# Reading a nanobody interface through its side chains

The target, a nucleotidyltransferase domain-containing protein from an Actinomycetota bacterium: MKVGEQVKLKKRLFEILSKTYKSNNIFIFGSHAYGKPDVDSDYDIAIIVKKSSLPQYKRSRIGYSKLRGIGLPVELLVFTEDEIKRLKNVKTSLVSTILEKGLRLDR

The starting nanobody: QVQLVESGGGLVQPGRSLRLSCAASGYPFGFHMMAWYRQAPGKQRELVASIRRTGSTKYADSVKGRFTISRDNGKNTVYLQMNSLKPEDTAVYYCNVGFGLYWGQGTQVTVSS

Structure prediction before any mutation:
Amino acid sequence: MKVGEQVKLKKRLFEILSKTYKSNNIFIFGSHAYGKPDVDSDYDIAIIVKKSSLPQYKRSRIGYSKLRGIGLPVELLVFTEDEIKRLKNVKTSLVSTILEKGLRLDR
Amino acid sequence: QVQLVESGGGLVQPGRSLRLSCAASGYPFGFHMMAWYRQAPGKQRELVASIRRTGSTKYADSVKGRFTISRDNGKNTVYLQMNSLKPEDTAVYYCNVGFGLYWGQGTQVTVSS
């Protein structure tokens, strides 16, 4: 795995996703953040938006369409701030793990 | 409301097969990873198999070659085919979507003579 390629990829993901969701609160979680990724491991990305009237899967759809052609597998989860507030104090929840161990894309 | 309902568990003899199903309502499966976990009495819940949105699969070492995860997004269902069952496969099996976003209630699998 080439370090320079990872840096370019993270910058491109942030540019696309921050524009798409109008949010800088974007995290990598899973093996690329706190595990041992394989060559073909998916990038697991969480995005926090202020609010949404959409169900979870419809929020993810627009991001997948904007990442078309990026050339690697990505899984997107899009949370609202209210969902984060409710879940961040639930021990061992996915949200609490992302906030504790996730890597922010904007740094 | 999202509901995940597992089925297909039961009592079987060693060497036999079972097929577990997990059907979802209120949430289309095709947008996130699905997984099967299991928990034996006195043990921690462990990942058994996962299938990514893109179809890529992963398996725990203890089940490789014996278990197969698959999904049918048109039926909003994920499956676990369990062949060559052993007593150590005895556990409650849980369906999971989205890295823990939603869990089923579990289905008991018991492998015993």
């Amino acid at each position: 795995m080439k370090v320079g390629e990872q840096v370019k990829l993270k910058k491109r993901l942030f540019e696309i996703l921050s524009k798409t969701y109008k949010s800088n609160n974007i995290f990598i979680f899973g093996s690329h953040a706190y595990g041992k990724p394989d060559v073909d491991s998916d990038y697991d990305i969480a995005i926090i938006v202020k609010k949404s009237s959409l169900p979870q899967y419809k929020r993810s759809r627009i991001g997948y369409s904007k990442l078309r052609g990026i050339g690697l597998p990505v899984e997107l989860l899009v949370f609202t701030e209210d969902e984060i507030k409710r879940l961040k104090n639930v021990k061992t929840s996915l949200v609490s793990t992302i906030l504790e161990k996730g890597l922010r894309l904007d740094r | 409301q999202v509901q995940l309902v597992e089925s297909g568990g039961g009592l079987v003899q060693p060497g036999r097969s079972l097929r577990l199903s997990c059907a979802a309502s209120g949430y289309p499966f095709g947008f996130h990873m699905m997984a099967w976990y299991r928990q034996a009495p006195g043990k921690q819940r462990e990942l058994v198999a996962s299938i990514r949105r893109t179809g890529s699969t992963k398996y725990a070492d203890s089940v490789k070659g014996r278990f197969t995860i698959s999904r049918d997004n048109g039926k909003n269902t994920v499956y676990l085919q369990m062949n060559s069952l052993k007593p150590e496969d005895t556990a409650v099996y849980y369906c999971n979507v989205g890295f823990g976003l939603y869990w089923g209630q579990g289905t008991q699998v018991t492998v015993s003579s």

Numbering runs sequentially along each chain, without an antibody scheme. All structures and binding effects here were computed, so however plausible, they remain unmeasured predictions.

The target's site included a helical face bearing Tyr57, Ser60, Arg61 and Tyr64, strands bearing Asp44 and the Val74 to Leu77 stretch, and an acidic loop from Asp38 to Asp42. Initially, the binder's CDR1 loop lay against the helix and the Glu75 strand, CDR2 reached that strand and the aspartates, and CDR3 covered the target's Phe29, Leu77, Phe79 and Leu94. Each step made one or more swaps in the best design so far.

## Step 1: R53N

The R53N variant was predicted to bind far worse and was dropped. In CDR2, Arg53 had packed against the target's Tyr64 and hydrogen-bonded to its Val74 backbone and, through the main chain, to Glu75. The variant could not be placed reliably. Asparagine may have been too short to cover Tyr64.

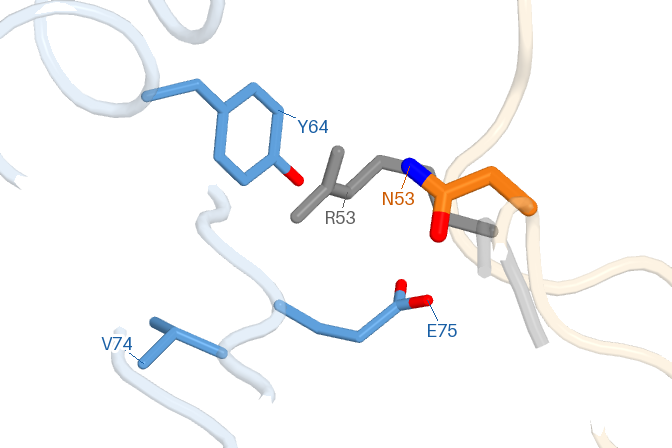
R53N overlaid on the earlier pose, with the old side chain gray, the new one orange, and target Tyr64, Val74 and Glu75 blue. Dashes in these pictures mark polar contacts in a single prediction; only those that persist from model to model count as bonds in the text.

## Step 2: T54S

The modeled complex suggested that T54S tightened binding, and it was carried forward. Thr54 in CDR2 had only grazed the target's Asp42. Serine also brushed Pro73 and Glu75, while the binder's Phe31 gained packing on target Tyr64. Losing a methyl group perhaps let the loops settle closer.

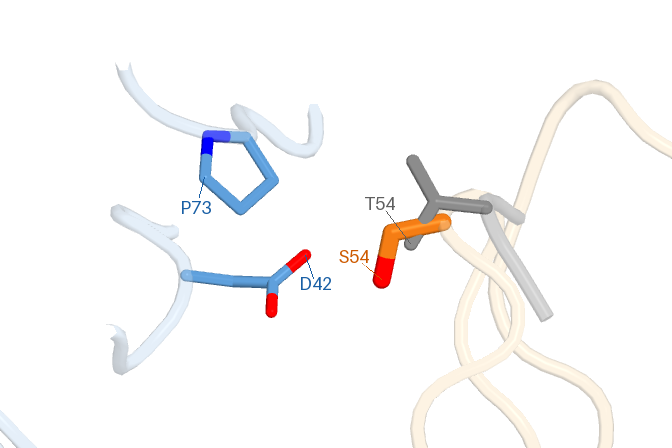
T54S beside target Asp42 and Pro73.

## Step 3: R52F

Introducing R52F lowered predicted binding, so Arg52 stayed. Phenylalanine preserved this CDR2 position's packing on the target's Asp42 and Glu75 but lost the salt bridge to Asp44. A new hydrogen bond from binder Ser54 to Asp42 apparently could not compensate for putting an uncharged ring among carboxylates.

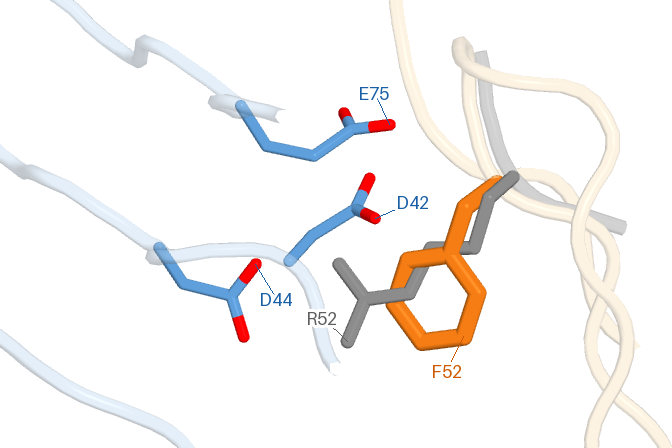
R52F with target Asp42, Asp44 and Glu75.

## Step 4: F31Y/M33E/G98A

In the F31Y/M33E/G98A variant, predicted recognition of the target was better, and all three swaps were kept. In CDR1, Tyr31 retained packing on the target's Tyr57, Arg61 and Tyr64 and added a hydrogen bond to Arg61, plausibly through its hydroxyl. Glu33 preserved a main-chain bond to target Glu75, and Ala98 in CDR3, like glycine, only skimmed Leu77 and Leu94. No single swap could be credited.

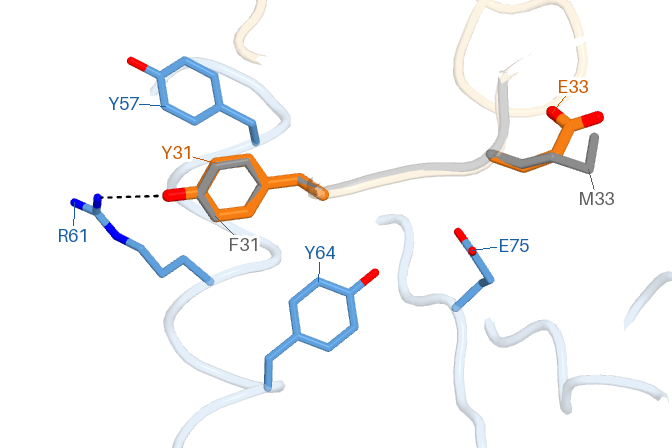
F31Y and M33E with target Tyr57, Arg61, Tyr64 and Glu75.

## Step 5: R53I

For R53I, the computed consequence was a loss of binding, and the swap was discarded. Isoleucine kept the packing on target Tyr64 and the main-chain bond to Glu75, added packing on Glu75, and binder Arg52 gained salt bridges. These contacts did not explain the decline, though arginine's reach or charge may have mattered near this acidic surface.

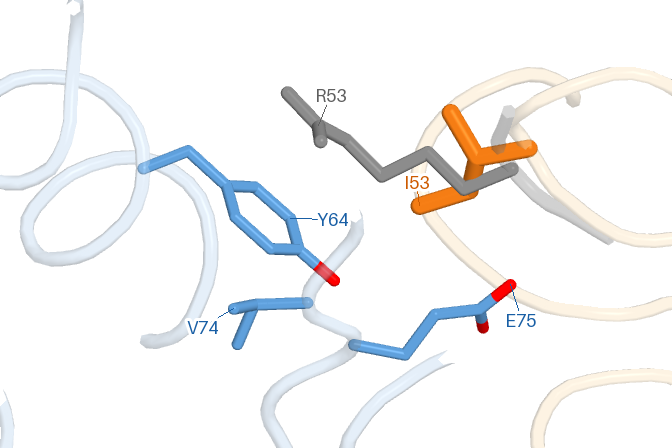
R53I with target Tyr64, Val74 and Glu75.

## Step 6: Y31I/S54L/S56D

The Y31I/S54L/S56D form was predicted to grip far less tightly and was rejected. No dependable pose emerged. The swaps removed the ring lying on the target's helix, enlarged position 54 beside target Pro73, and made the previously unengaged CDR2 position 56 negative near an acidic loop. Any of these could have hurt.

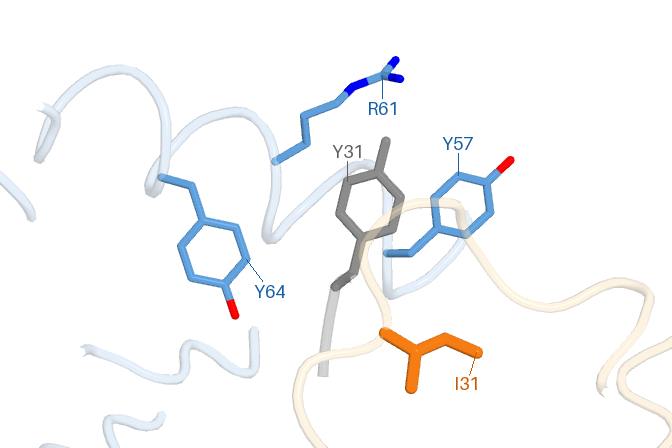
Y31I superimposed on the earlier pose, with target Tyr57, Arg61 and Tyr64.

## Step 7: S54A

The S54A variant was predicted to bind about as well, so Ser54 remained. Alanine made the same glancing contacts with the target's Asp42, Pro73 and Glu75. Together with step 2, this suggested that small size mattered more here than a hydroxyl.

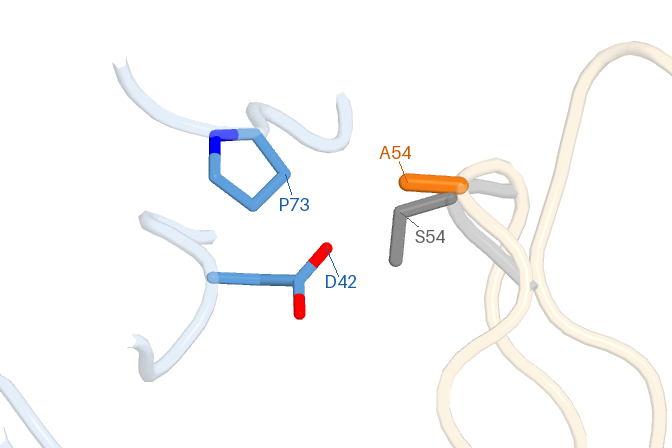
S54A beside target Asp42 and Pro73.

## Step 8: P28A/R53M/L101M

Modeling suggested that P28A/R53M/L101M greatly loosened binding, and it was set aside. The binder's Pro28 in CDR1 had rested on target Tyr57, Arg53 on Tyr64, and Leu101 in CDR3 on Gln56. With all three loops altered and no trustworthy pose, the cause was unclear, although position 53 had already proved sensitive.

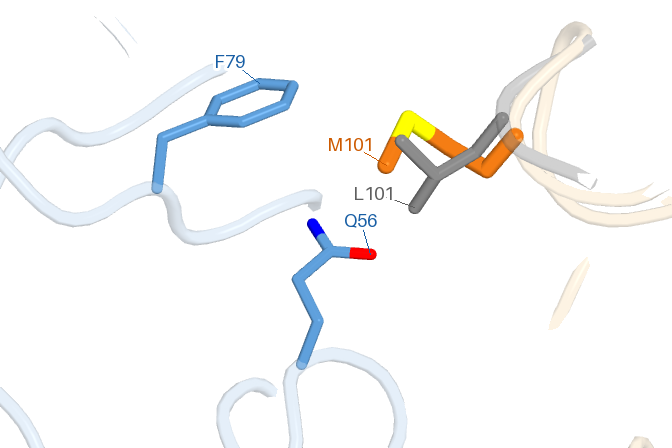
L101M with target Gln56 and Phe79.

## Step 9: P28Y/R53W

Introducing P28Y/R53W sharply lowered predicted binding, and neither swap was kept. Bulky rings replaced the residues that had packed on the target's Tyr57 and Tyr64, and the complex could not be modeled with confidence. Crowding was possible, as was the loss of proline's rigidity or arginine's charge.

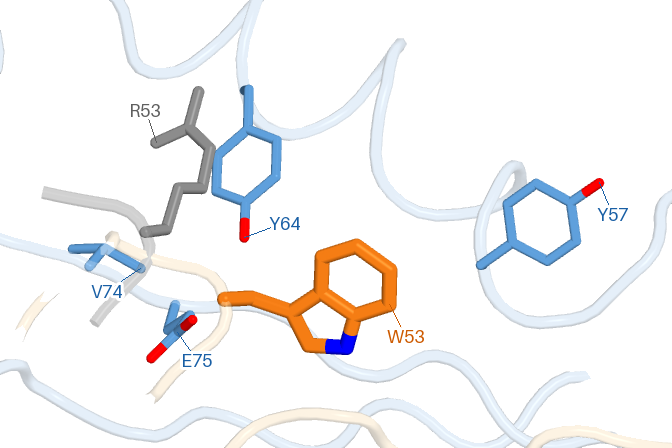
R53W with target Tyr57, Tyr64, Val74 and Glu75.

## Step 10: Y27R

In the Y27R variant, predicted recognition was far poorer, so Tyr27 stayed. This CDR1 ring had packed on target Tyr57, which arginine scarcely reached. The binder's His32 also lost its hydrogen bonds to target Ser60 and the Leu76 backbone and its packing on Leu77, bonding instead to the Tyr57 backbone. Tyr27 therefore seemed to hold the loop in position.

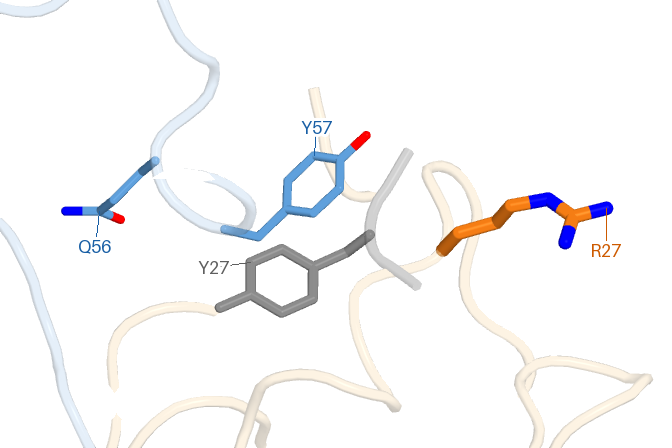
Y27R with target Gln56 and Tyr57.

## Step 11: G30R/E33R/K58N

For G30R/E33R/K58N, the computed effect on complex formation was a large loss, and the variant was dropped. Binder positions 30 and 58 had no lasting target contact before or after. Arg33 lost the main-chain bond to target Glu75, Tyr31 left Tyr57, and His32 lost its bonds to Ser60 and Leu76. Placing a positive charge near Glu75 might look attractive, but these swaps together appeared to displace CDR1.

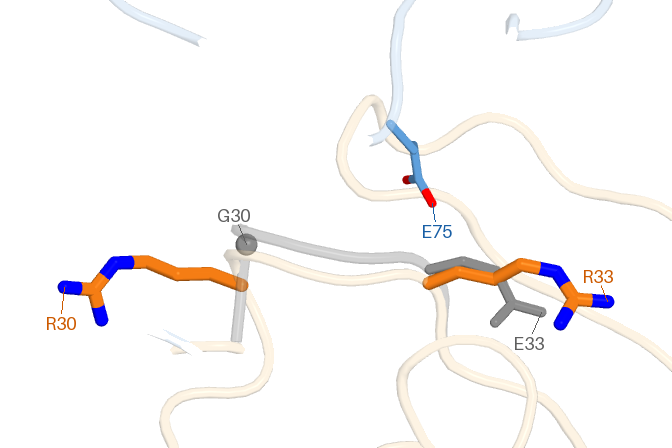
E33R and G30R with target Glu75.

## Step 12: Y31F/E33M/S54T

The Y31F/E33M/S54T form was predicted to grip less tightly and was not adopted. It restored the starting sequence except for Ala98. Phe31 lacked the hydrogen bond to target Arg61 and the packing on Tyr64, Met33 kept the main-chain bond to Glu75, and Thr54 grazed only Asp42. Ala98 alone thus could not sustain the earlier gains.

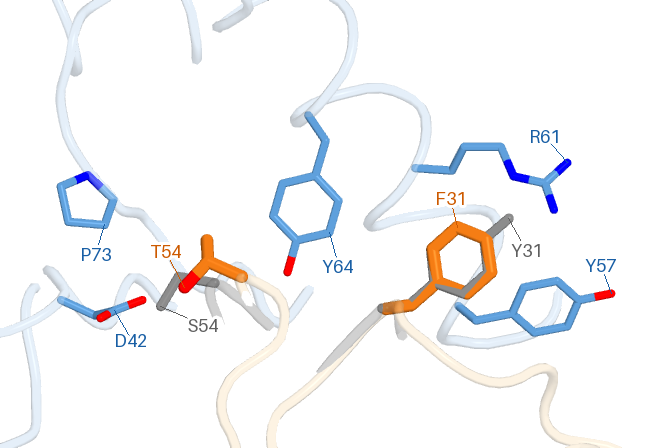
Y31F and S54T with target Asp42, Tyr57, Arg61, Tyr64 and Pro73.

## Step 13: S54Y

The S54Y variant was predicted to bind far worse and was discarded. Tyrosine packed on the target's Pro73, which serine had only brushed, and binder Arg52 gained a salt bridge to Asp42. The added contacts did not account for the result, but a poor fit for the large ring would agree with the preference for serine or alanine over threonine.

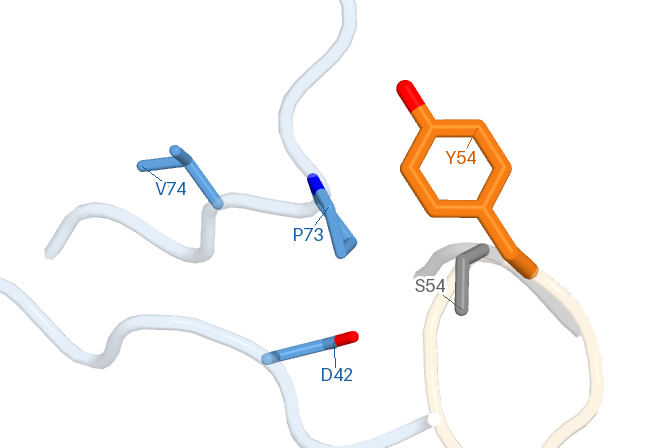
S54Y with target Asp42, Pro73 and Val74.

## Step 14: G26N/A98L

The modeled complex suggested that G26N/A98L loosened binding, so both were left behind. Asn26 in CDR1, like glycine, hardly met target Tyr57. Leu98 packed on Tyr57 and Leu77, but the binder's Tyr31 lost its packing on Tyr57 and Arg61 and its main-chain bond to Tyr64. Leucine's bulk may have pushed CDR1 aside, although losing glycine's flexibility could also have contributed.

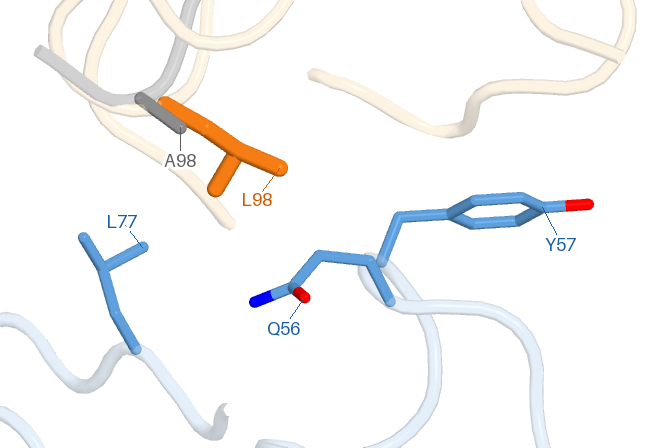
A98L with target Gln56, Tyr57 and Leu77.

## Step 15: Y27M

Introducing Y27M lowered predicted binding, and tyrosine was retained. Methionine still packed on target Tyr57, yet the binder's His32 again lost its contacts with Ser60, Leu76 and Leu77. The decline was milder than with arginine, suggesting that hydrophobic packing did part of the job while the ring best supported the loop.

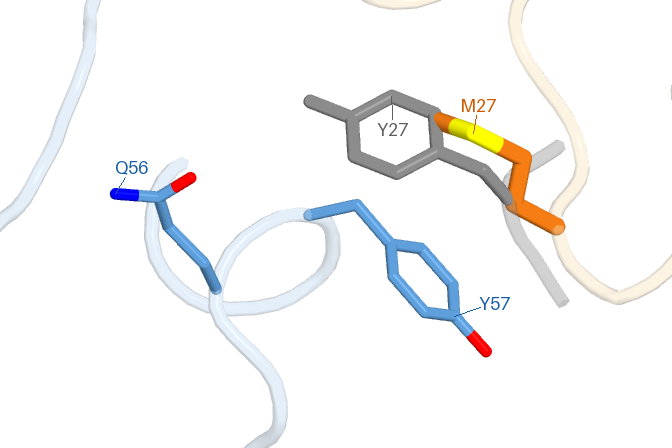
Y27M with target Gln56 and Tyr57.

## Step 16: Y27V/Y31W/E33S

In the Y27V/Y31W/E33S variant, predicted recognition was far poorer, and nothing was carried forward. Val27 packed on target Tyr57, and Ser33 added a hydrogen bond to Glu75. However, Trp31 packed only on Arg61, binder Pro28 left Tyr57, and His32 lost its bonds to Ser60 and Leu76. That last change echoed both earlier replacements of Tyr27, though the swaps could not be separated.

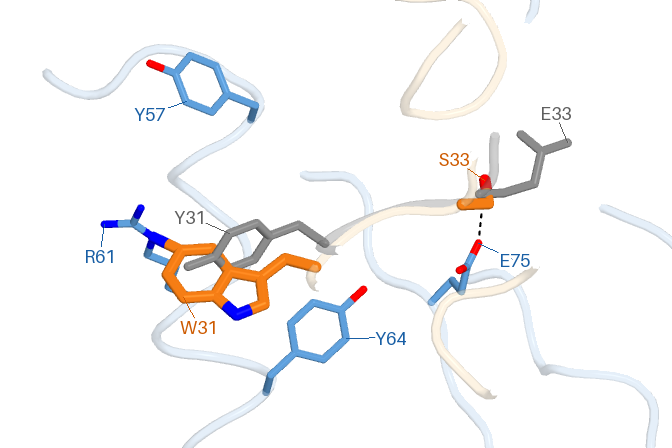
Y31W and E33S with target Tyr57, Arg61, Tyr64 and Glu75.

## Step 17: S54R/F99W

For S54R/F99W, the computed consequence was a large loss of binding, and the pair was rejected. In CDR3, Trp99 kept phenylalanine's packing on the target's Phe29, Leu77 and Leu94 but lost Asp44 and Glu75. Arg54 only skimmed Glu75, while binder Arg52 lost packing on Asp42 and gained a salt bridge to Glu75. Either enlargement could have spoiled the fit.

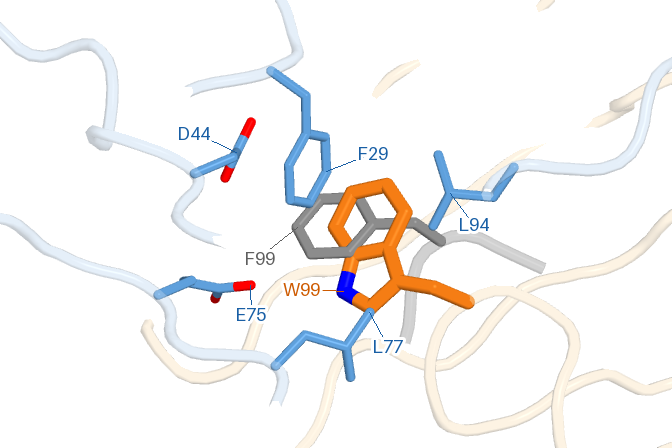
F99W with target Phe29, Asp44, Glu75, Leu77 and Leu94.

## Step 18: S56R/T57I

The S56R/T57I form was predicted to grip more tightly and became the best design so far. Neither CDR2 position had made steady contact before. Arg56 formed a salt bridge with the target's Asp38, packed on Asp40 and hydrogen-bonded to its backbone, while Ile57 stayed clear of the target. A long, positive side chain reaching the acidic loop was the likelier explanation, but it was never tested alone.

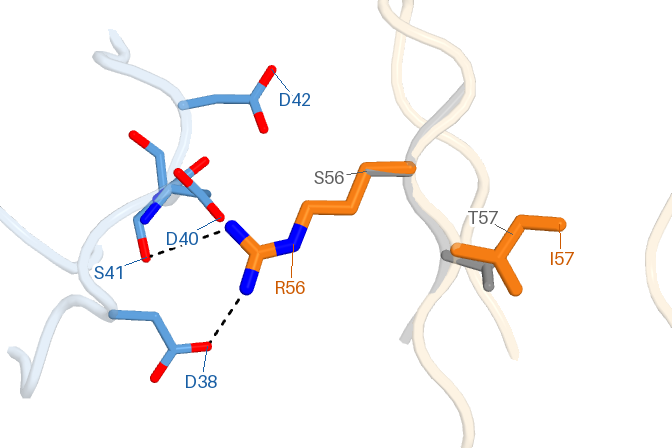
S56R and T57I with target Asp38, Asp40, Ser41 and Asp42.

## The resulting design

The best design overall came from step 18: QVQLVESGGGLVQPGRSLRLSCAASGYPFGYHEMAWYRQAPGKQRELVASIRRSGRIKYADSVKGRFTISRDNGKNTVYLQMNSLKPEDTAVYYCNVAFGLYWGQGTQVTVSS

It carried F31Y/M33E/T54S/S56R/T57I/G98A and was predicted to bind far better than the starting nanobody, with a confidently modeled interface.

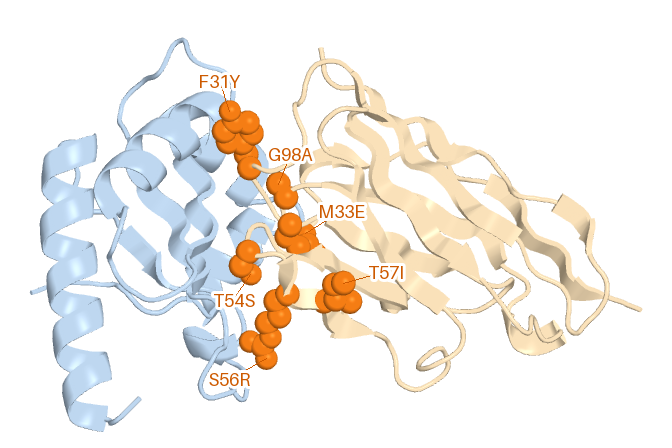
The whole final complex, with the target pale blue, the binder pale orange and side chains that differ from the start as orange spheres.

## What this target wants from a binder

Against the target's helix, the predictions favored a precisely seated CDR1, with Tyr27 and Pro28 on target Tyr57 and Tyr31 across Tyr57 and Arg61. Binder His32 linked target Ser60 to the Leu76 backbone, while position 33 held Glu75 through its main chain. In CDR3, the best design kept Phe99 on the target's Phe29, Leu77 and Leu94, and Leu101 on Gln56 and Phe79.

In CDR2, the predictions favored long, positive side chains: Arg52 toward target Asp44, Arg53 along Tyr64, and probably Arg56 toward Asp38 and Asp40. Position 54 did best with serine or alanine.

They argued against replacing Tyr27, Arg52 or Arg53 and against bulk at position 54. Larger residues at 98 and 99 also looked unfavorable, though they were tried only in combinations. New contacts generally did not improve predicted binding when they came at the expense of those anchoring CDR1.